Target, a Swt1-like HEPN domain-containing protein from Bacillaceae: MKSSYGYLFEIESKTRKQANVLLENLYGANSSIILSSQYKNKLSNKSLENMYFHELVSFLKMVPVLKESFGESYIKDLMQLIPIRNKIAHCNFINDKEFALLSRTYYLYENKFK

Starting antibody Fv, with VH and VL each numbered sequentially: VH: QVQLQESGPGLVAPSQSLSITCTVSGFSLTDYSVNWVRQPPGKGLEWLGMIDSDDETSYNSALKSRLSISKDNSKSQVFLKMNSLHTDDTARYYCARTRDPGGFYWGQGTTLTVSS VL: DIVLTQSPASLSASVGETVTITCRASGNALLNVAWYQQKQGKSPQLLVYYANKLADGVPSRFSGSGSGTQYSLKINSLQPEDFGSYYCQHYDVNTYTFGGGTKLEIK

All structures and binding effects described here were predicted by computation, and none was measured.

## Mutant 1: VH 98 and 99

Leucine in place of VH Thr98, with methionine in place of VH Arg99, was predicted to impair binding severely. Both original CDR-H3 residues only grazed target Glu68, and the mutant could not be placed reliably on the target. Such faint contacts did not explain the loss, though the loop's shape or its positive charge near Glu68 may have mattered. The starting design remained the running best.

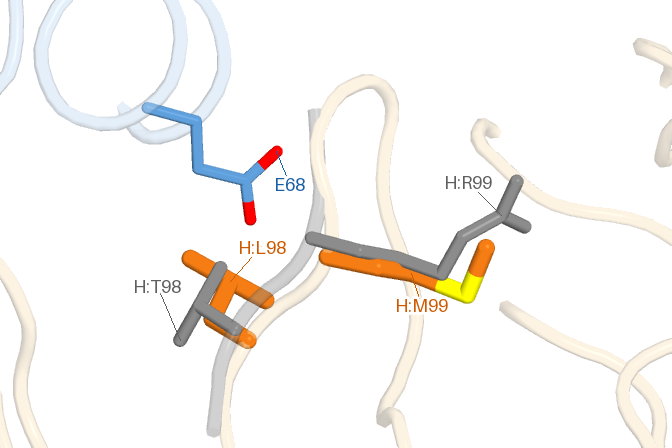
VH Leu98 and Met99 near target Glu68, overlaid on the earlier pose, with old side chains gray, new ones orange and target residues blue. These views use one predicted model apiece and draw its polar contacts as dashes; the text goes by what most predictions agree on, which may be fewer bonds.

## Mutant 2: VL 50 and 53

Histidine in place of VL Tyr50 and asparagine in place of VL Lys53 were together computed to be highly unfavorable. In CDR-L2, Tyr50 had rested against target Leu26 and Val65 and hydrogen-bonded to Glu68, while Lys53 only brushed Leu26. No dependable binding mode emerged. A smaller histidine might struggle to combine nonpolar packing with a distant hydrogen bond, but it was not tested alone.

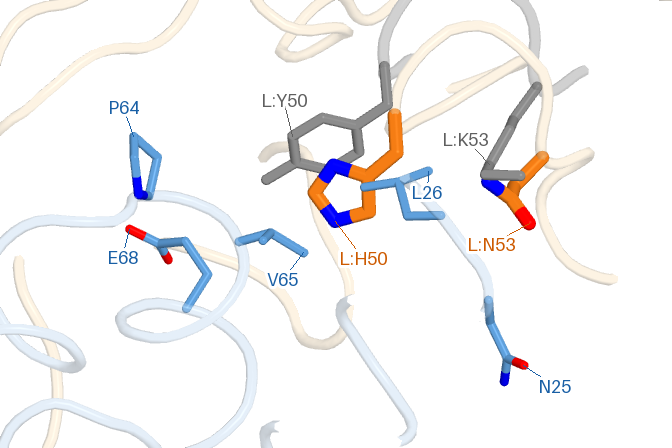
VL His50 and Asn53 with target Leu26, Val65 and Glu68.

## Mutant 3: VH 33

With glycine in place of VH Ser33, the antibody was predicted to bind far more weakly. This CDR-H1 serine had hydrogen-bonded to target Glu72 through both backbone and side chain. The mutant's placement was uncertain, but glycine lacks the hydroxyl and makes a backbone more flexible, so it plausibly undermined both bonds.

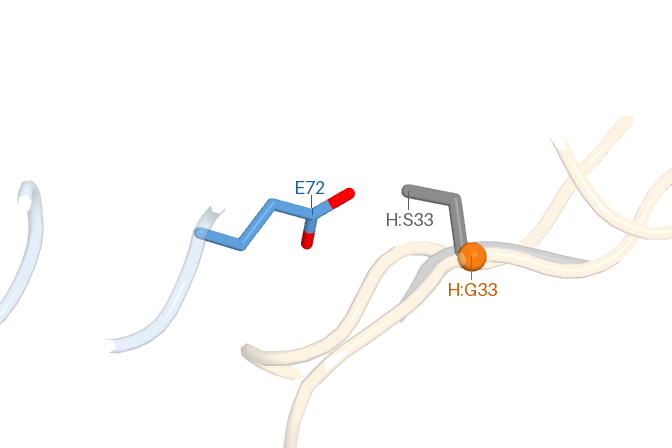
Glycine in place of VH Ser33 beside target Glu72, overlaid on the earlier pose.

## Mutant 4: VH 31 and 53

Phenylalanine in place of VH Asp31, with glycine in place of VH Ser53, was predicted to impair binding greatly. Asp31 in CDR-H1 had hydrogen-bonded to target Ser73, and Ser53 in CDR-H2 had lain against target Glu72, bonding through backbone and side chain. No convincing complex was obtained, perhaps because both edits stripped hydrogen-bonding groups from a polar patch.

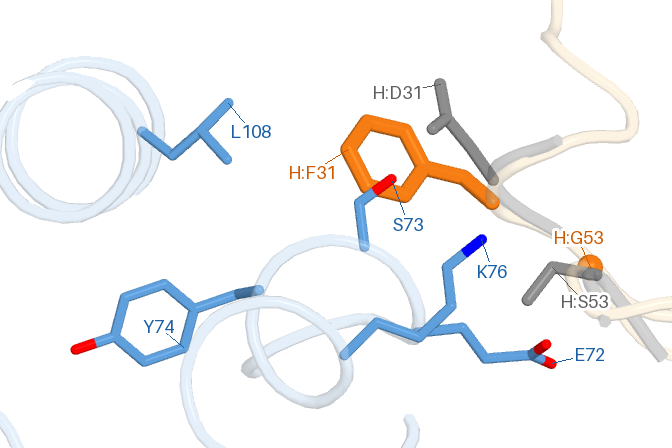
VH Phe31 and Gly53 near target Glu72, Ser73 and Lys76, overlaid on the earlier pose.

## Mutant 5: VH 52 and VL 32

The pairing of arginine in place of VH Asp52 with aspartate in place of VL Asn32 was computed to be strongly unfavorable. Asp52 had made marginal contact with target Glu72, and Asn32 had leaned on target Pro64. The new contacts could not be established. Arginine near a glutamate looks attractive, but its bulk may have crowded CDR-H2, or the new aspartate may have been costly to bury beside proline.

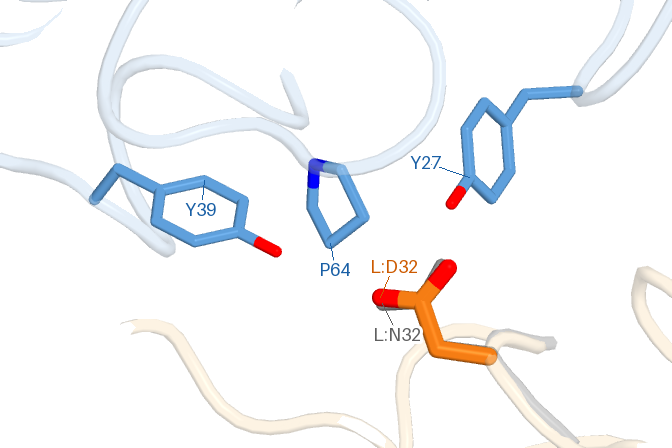
VL Asp32 near target Tyr27, Tyr39 and Pro64, overlaid on the earlier pose.

## Mutant 6: VH 100

Glutamate in place of VH Asp100 was computed to be about neutral. The CDR-H3 aspartate had scarcely reached target Glu68 and Ser69, whereas the longer glutamate pressed against Glu68 and formed a salt bridge with target Lys112. The cost of approaching another acid may have offset that attraction, and the edit was not kept.

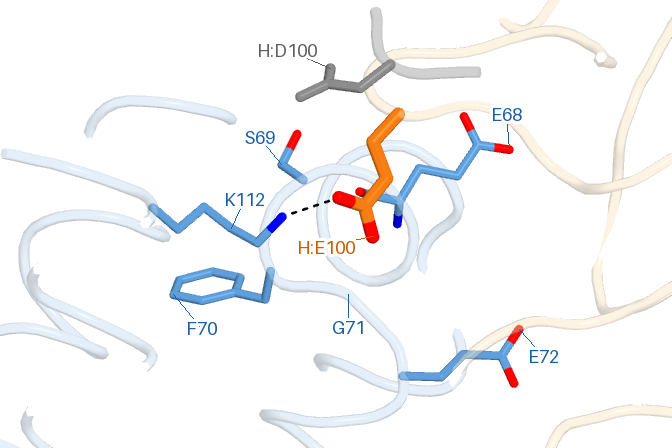
VH Glu100 with target Glu68, Ser69 and Lys112.

## Mutant 7: VH 100 and VL 93

Glycine in place of VH Asp100, with threonine in place of VL Val93, was predicted to improve binding, and this mutant became the running best. Gly100, like the aspartate, only skimmed target Glu68 and Ser69. In CDR-L3, Thr93 kept valine's packing against target Met62, added a hydrogen bond to that residue's backbone, and bonded through its own backbone to target Lys67. Threonine resembles valine in shape but carries a hydroxyl, which suits a nonpolar contact bordered by exposed backbone.

Elsewhere, VH Glu56 gained a salt bridge with target Lys61, and the backbone of VH Gly102 gained a hydrogen bond to target Glu68. This mutant alone could not show which edit was responsible.

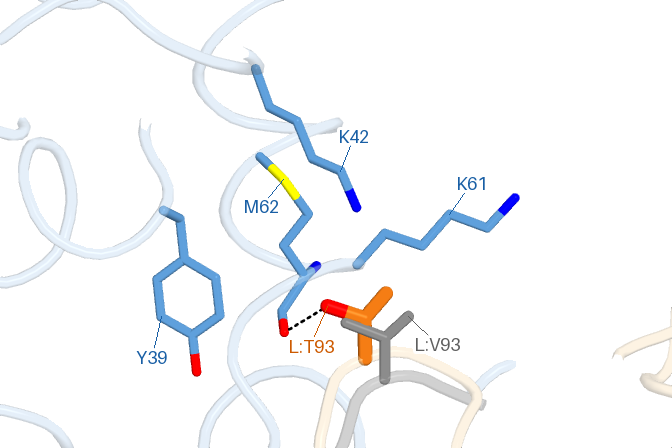
VL Thr93 with target Tyr39, Lys61 and Met62.

## Mutant 8: VH 52 and 56

A mutant with isoleucine in place of VH Asp52 and aspartate in place of VH Glu56 was predicted to bind much more weakly than the running best. In CDR-H2, Asp52 had sat near the like charge of target Glu72, and Glu56 had paired with target Lys61. The mutant had no reliable placement. Any relief of repulsion may have been outweighed by a nonpolar branch in polar surroundings, or by an acid too short to reach Lys61.

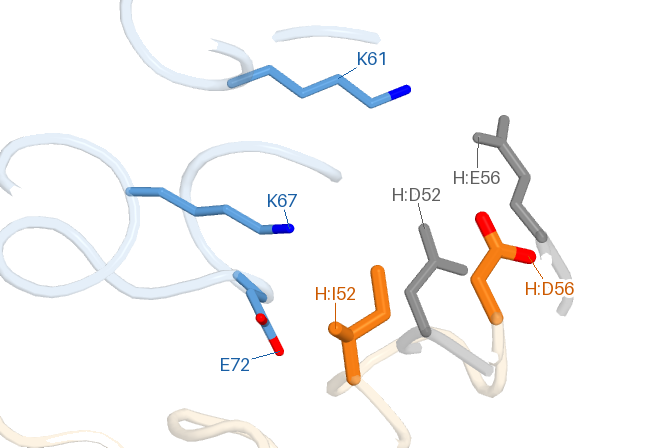
VH Ile52 and Asp56 with target Lys61, Lys67 and Glu72.

## Mutant 9: VH 54 and VL 32

Glutamate in place of VH Asp54, combined with phenylalanine in place of VL Asn32, was computed to be very unfavorable. Asp54 had lain along target Lys76 in a salt bridge, and Asn32 had met target Pro64. The resulting complex was too uncertain to interpret. A longer acid could have misaligned the bridge, or the ring could have overfilled the space by Pro64.

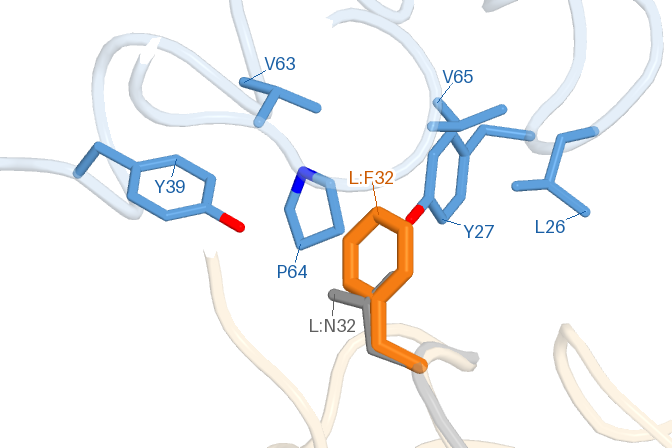
VL Phe32 near target Tyr27, Tyr39 and Pro64, overlaid on the earlier pose.

## Mutant 10: VH 99

Tyrosine in place of VH Arg99 was predicted to impair binding sharply. Arginine had hardly touched target Glu68, yet this single edit left no trustworthy binding mode. Direct contacts did not account for that. As in mutant 1, the arginine may have supported CDR-H3 or offered longer-range attraction to the target's acids.

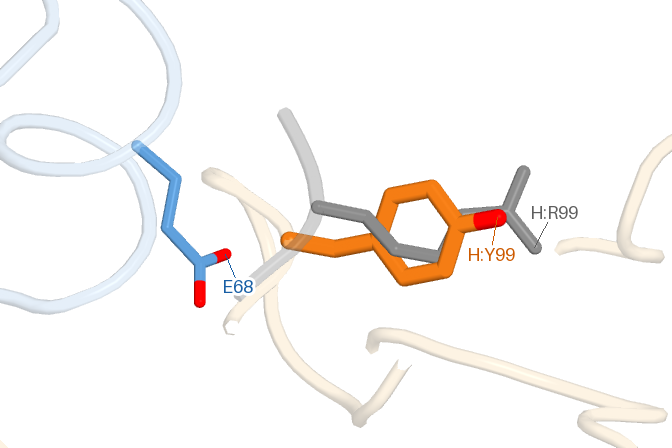
VH Tyr99 near target Glu68, overlaid on the earlier pose.

## Mutant 11: VL 32

With arginine in place of VL Asn32, the antibody was predicted to bind far more weakly. The CDR-L1 asparagine had fitted against target Pro64, and no credible arrangement was found for arginine. Aspartate and phenylalanine had also appeared here in unfavorable pairs, suggesting that this spot needed a compact, uncharged side chain.

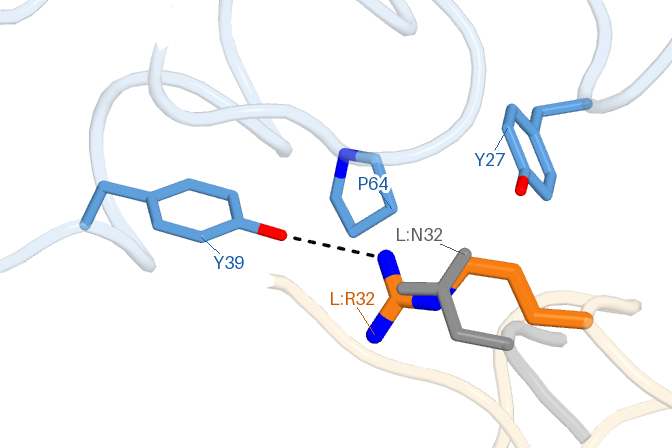
VL Arg32 with target Tyr27, Tyr39 and Pro64.

## Mutant 12: VH 53 and VL 31

Alanine in place of VH Ser53 and lysine in place of VL Leu31 were jointly computed to be strongly unfavorable. Ala53 retained the packing and backbone hydrogen bond with target Glu72 but lost the side-chain bond. Leu31 had nestled against target Leu26 and Tyr27, whereas lysine kept the Tyr27 contact and traded its packing against Leu26 for a hydrogen bond to that residue's backbone. The new bond apparently could not repay the lost hydroxyl, the lost nonpolar contact, or both.

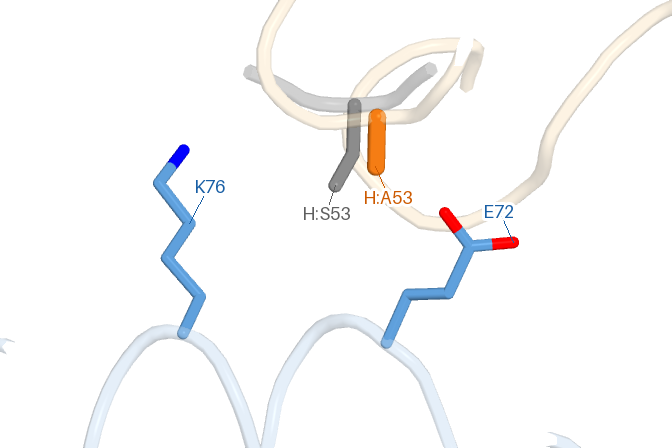
VH Ala53 with target Glu72 and Lys76.

## Mutant 13: VL 91

Arginine in place of VL Tyr91 was predicted to improve binding and was carried into the running best. The CDR-L3 tyrosine had rested on target Pro64. Arginine preserved that contact and also reached target Glu68, packing against it and forming a salt bridge. Its long hydrocarbon stem probably stood in for the ring, while its charged tip gained enough from Glu68 to outweigh the nearby positive charge of target Lys67.

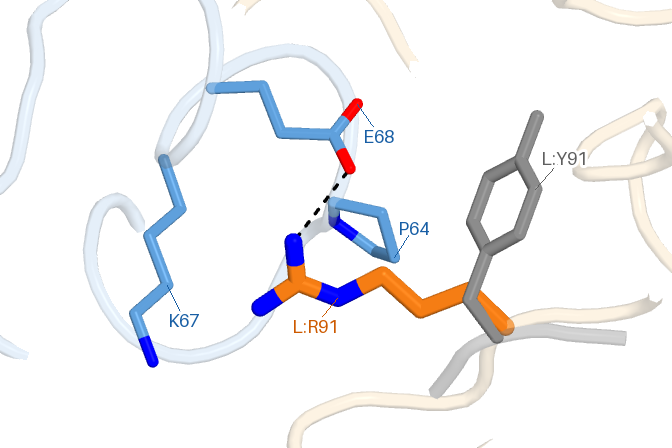
VL Arg91 with target Pro64, Lys67 and Glu68.

## Mutant 14: VH 101 and VL 91

Serine in place of VH Pro101, with tyrosine back in place of VL Arg91, was computed to be unfavorable. Position 101 only brushed target Glu68 with either residue, while Tyr91 kept the contact with target Pro64 but gave up the packing and salt bridge with Glu68. Given mutant 13, the reversal was the likely cause, although serine may have contributed.

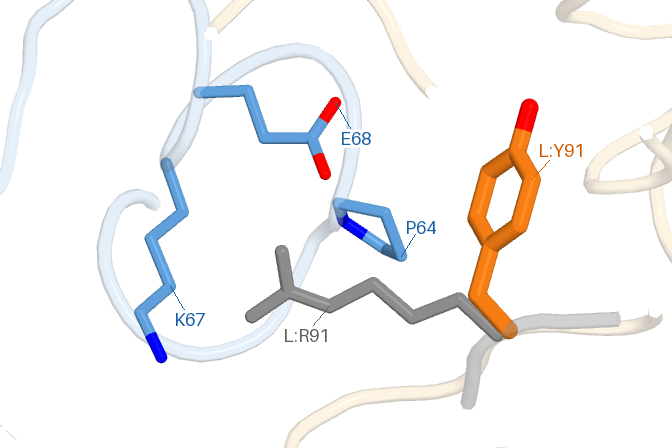
Tyrosine in place of VL Arg91 with target Pro64, Lys67 and Glu68.

## Mutant 15: VH 101 and VL 50

Arginine in place of VH Pro101 and asparagine in place of VL Tyr50 were predicted to impair binding severely. Arg101, like proline, made only glancing contact with target Glu68. Asn50 still met target Leu26 but lost tyrosine's packing against Val65 and its hydrogen bond to Glu68. VL Arg91 was no longer close to target Lys67, which evidently did not compensate. Like mutant 2, this pointed to a need for tyrosine's reach without isolating it.

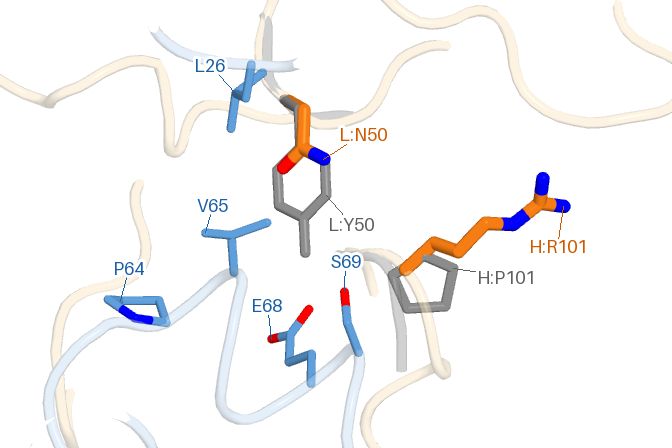
VL Asn50 and VH Arg101 with target Leu26, Val65 and Glu68.

## Mutant 16: VH 100

Aspartate back in place of VH Gly100 was predicted to leave binding essentially unchanged, so glycine stayed. Where glycine had only skimmed target Glu68, aspartate now packed against it and formed a salt bridge with target Lys112, and VH Asp31 gained packing against target Ser73. As in mutant 6, the extra contacts brought no clear benefit. This indifference suggested that VL Thr93 had supplied the gain in mutant 7, although the background now included VL Arg91.

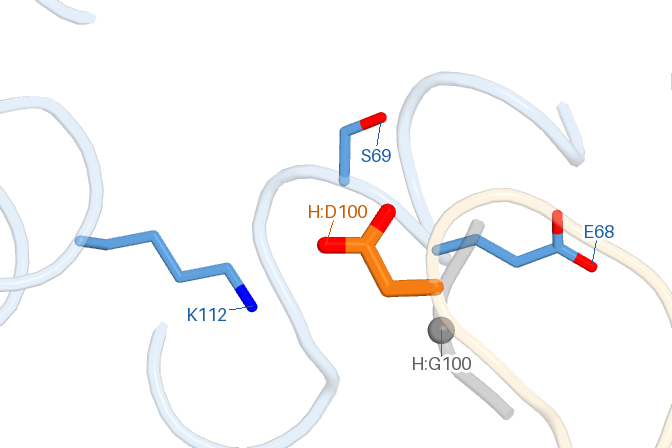
VH Asp100 with target Glu68, Ser69 and Lys112.

## Mutant 17: VL 30 and 96

A mutant with isoleucine in place of VL Leu30 and phenylalanine in place of VL Tyr96 was predicted to bind much more weakly. Leu30 in CDR-L1 had lain against target Gln38 and Tyr39, with its backbone hydrogen-bonded to target Tyr27. Tyr96 in CDR-L3 had only grazed target Glu68. Although both edits were conservative, no dependable complex resulted. Isoleucine's branch near the backbone may have disturbed the fit, or the tyrosine hydroxyl may have had an indirect role.

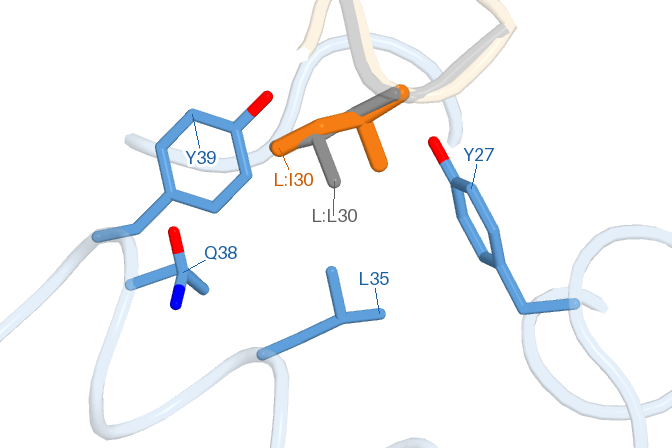
VL Ile30 near target Tyr27, Gln38 and Tyr39, overlaid on the earlier pose.

## What the predictions favored

The best design overall was mutant 13: VH: QVQLQESGPGLVAPSQSLSITCTVSGFSLTDYSVNWVRQPPGKGLEWLGMIDSDDETSYNSALKSRLSISKDNSKSQVFLKMNSLHTDDTARYYCARTRGPGGFYWGQGTTLTVSS VL: DIVLTQSPASLSASVGETVTITCRASGNALLNVAWYQQKQGKSPQLLVYYANKLADGVPSRFSGSGSGTQYSLKINSLQPEDFGSYYCQHRDTNTYTFGGGTKLEIK

It carried glycine in place of VH Asp100, arginine in place of VL Tyr91 and threonine in place of VL Val93. It was predicted to bind far more tightly than the starting design, with a confidently modelled interface.

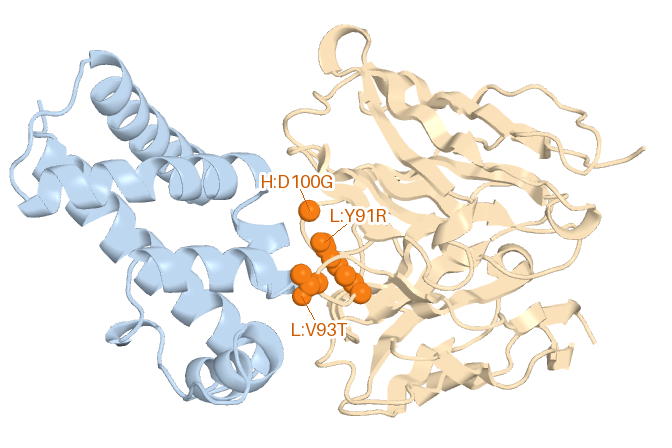
The final complex, with the target pale blue, the antibody pale orange and the side chains changed from the start as orange spheres.

On VH, the predictions favored short polar residues facing the target helix that bears Glu72, Ser73 and Lys76. VH Ser33 and Ser53 held Glu72, VH Asp31 bonded to Ser73, and VH Asp54 and the backbone of VH Thr30 engaged Lys76. VH Arg99 appeared necessary despite its slight contact, while VH position 100 accepted glycine or either acid.

On VL, they favored Leu30 and Leu31 against the target patch around Leu26, Tyr27 and Tyr39, and Tyr50 spanning target Leu26, Val65 and Glu68. Compact, neutral VL Asn32 suited target Pro64 and hydrogen-bonded to target Tyr39 in the final model. The predicted gains came with side chains that kept existing packing and added a polar partner: a long positive residue at VL 91 for target Glu68, and probably a small hydroxyl-bearing one at VL 93 for the backbone of target Met62.

The predictions argued against removing the hydroxyls around target Glu72, putting bulk or charge at VL 32, and replacing VH Arg99. On the weaker evidence of paired edits, they also discouraged shortening VL Tyr50 or altering the CDR-L1 leucines and CDR-H2 acids. A salt bridge to target Lys112 offered no predicted advantage.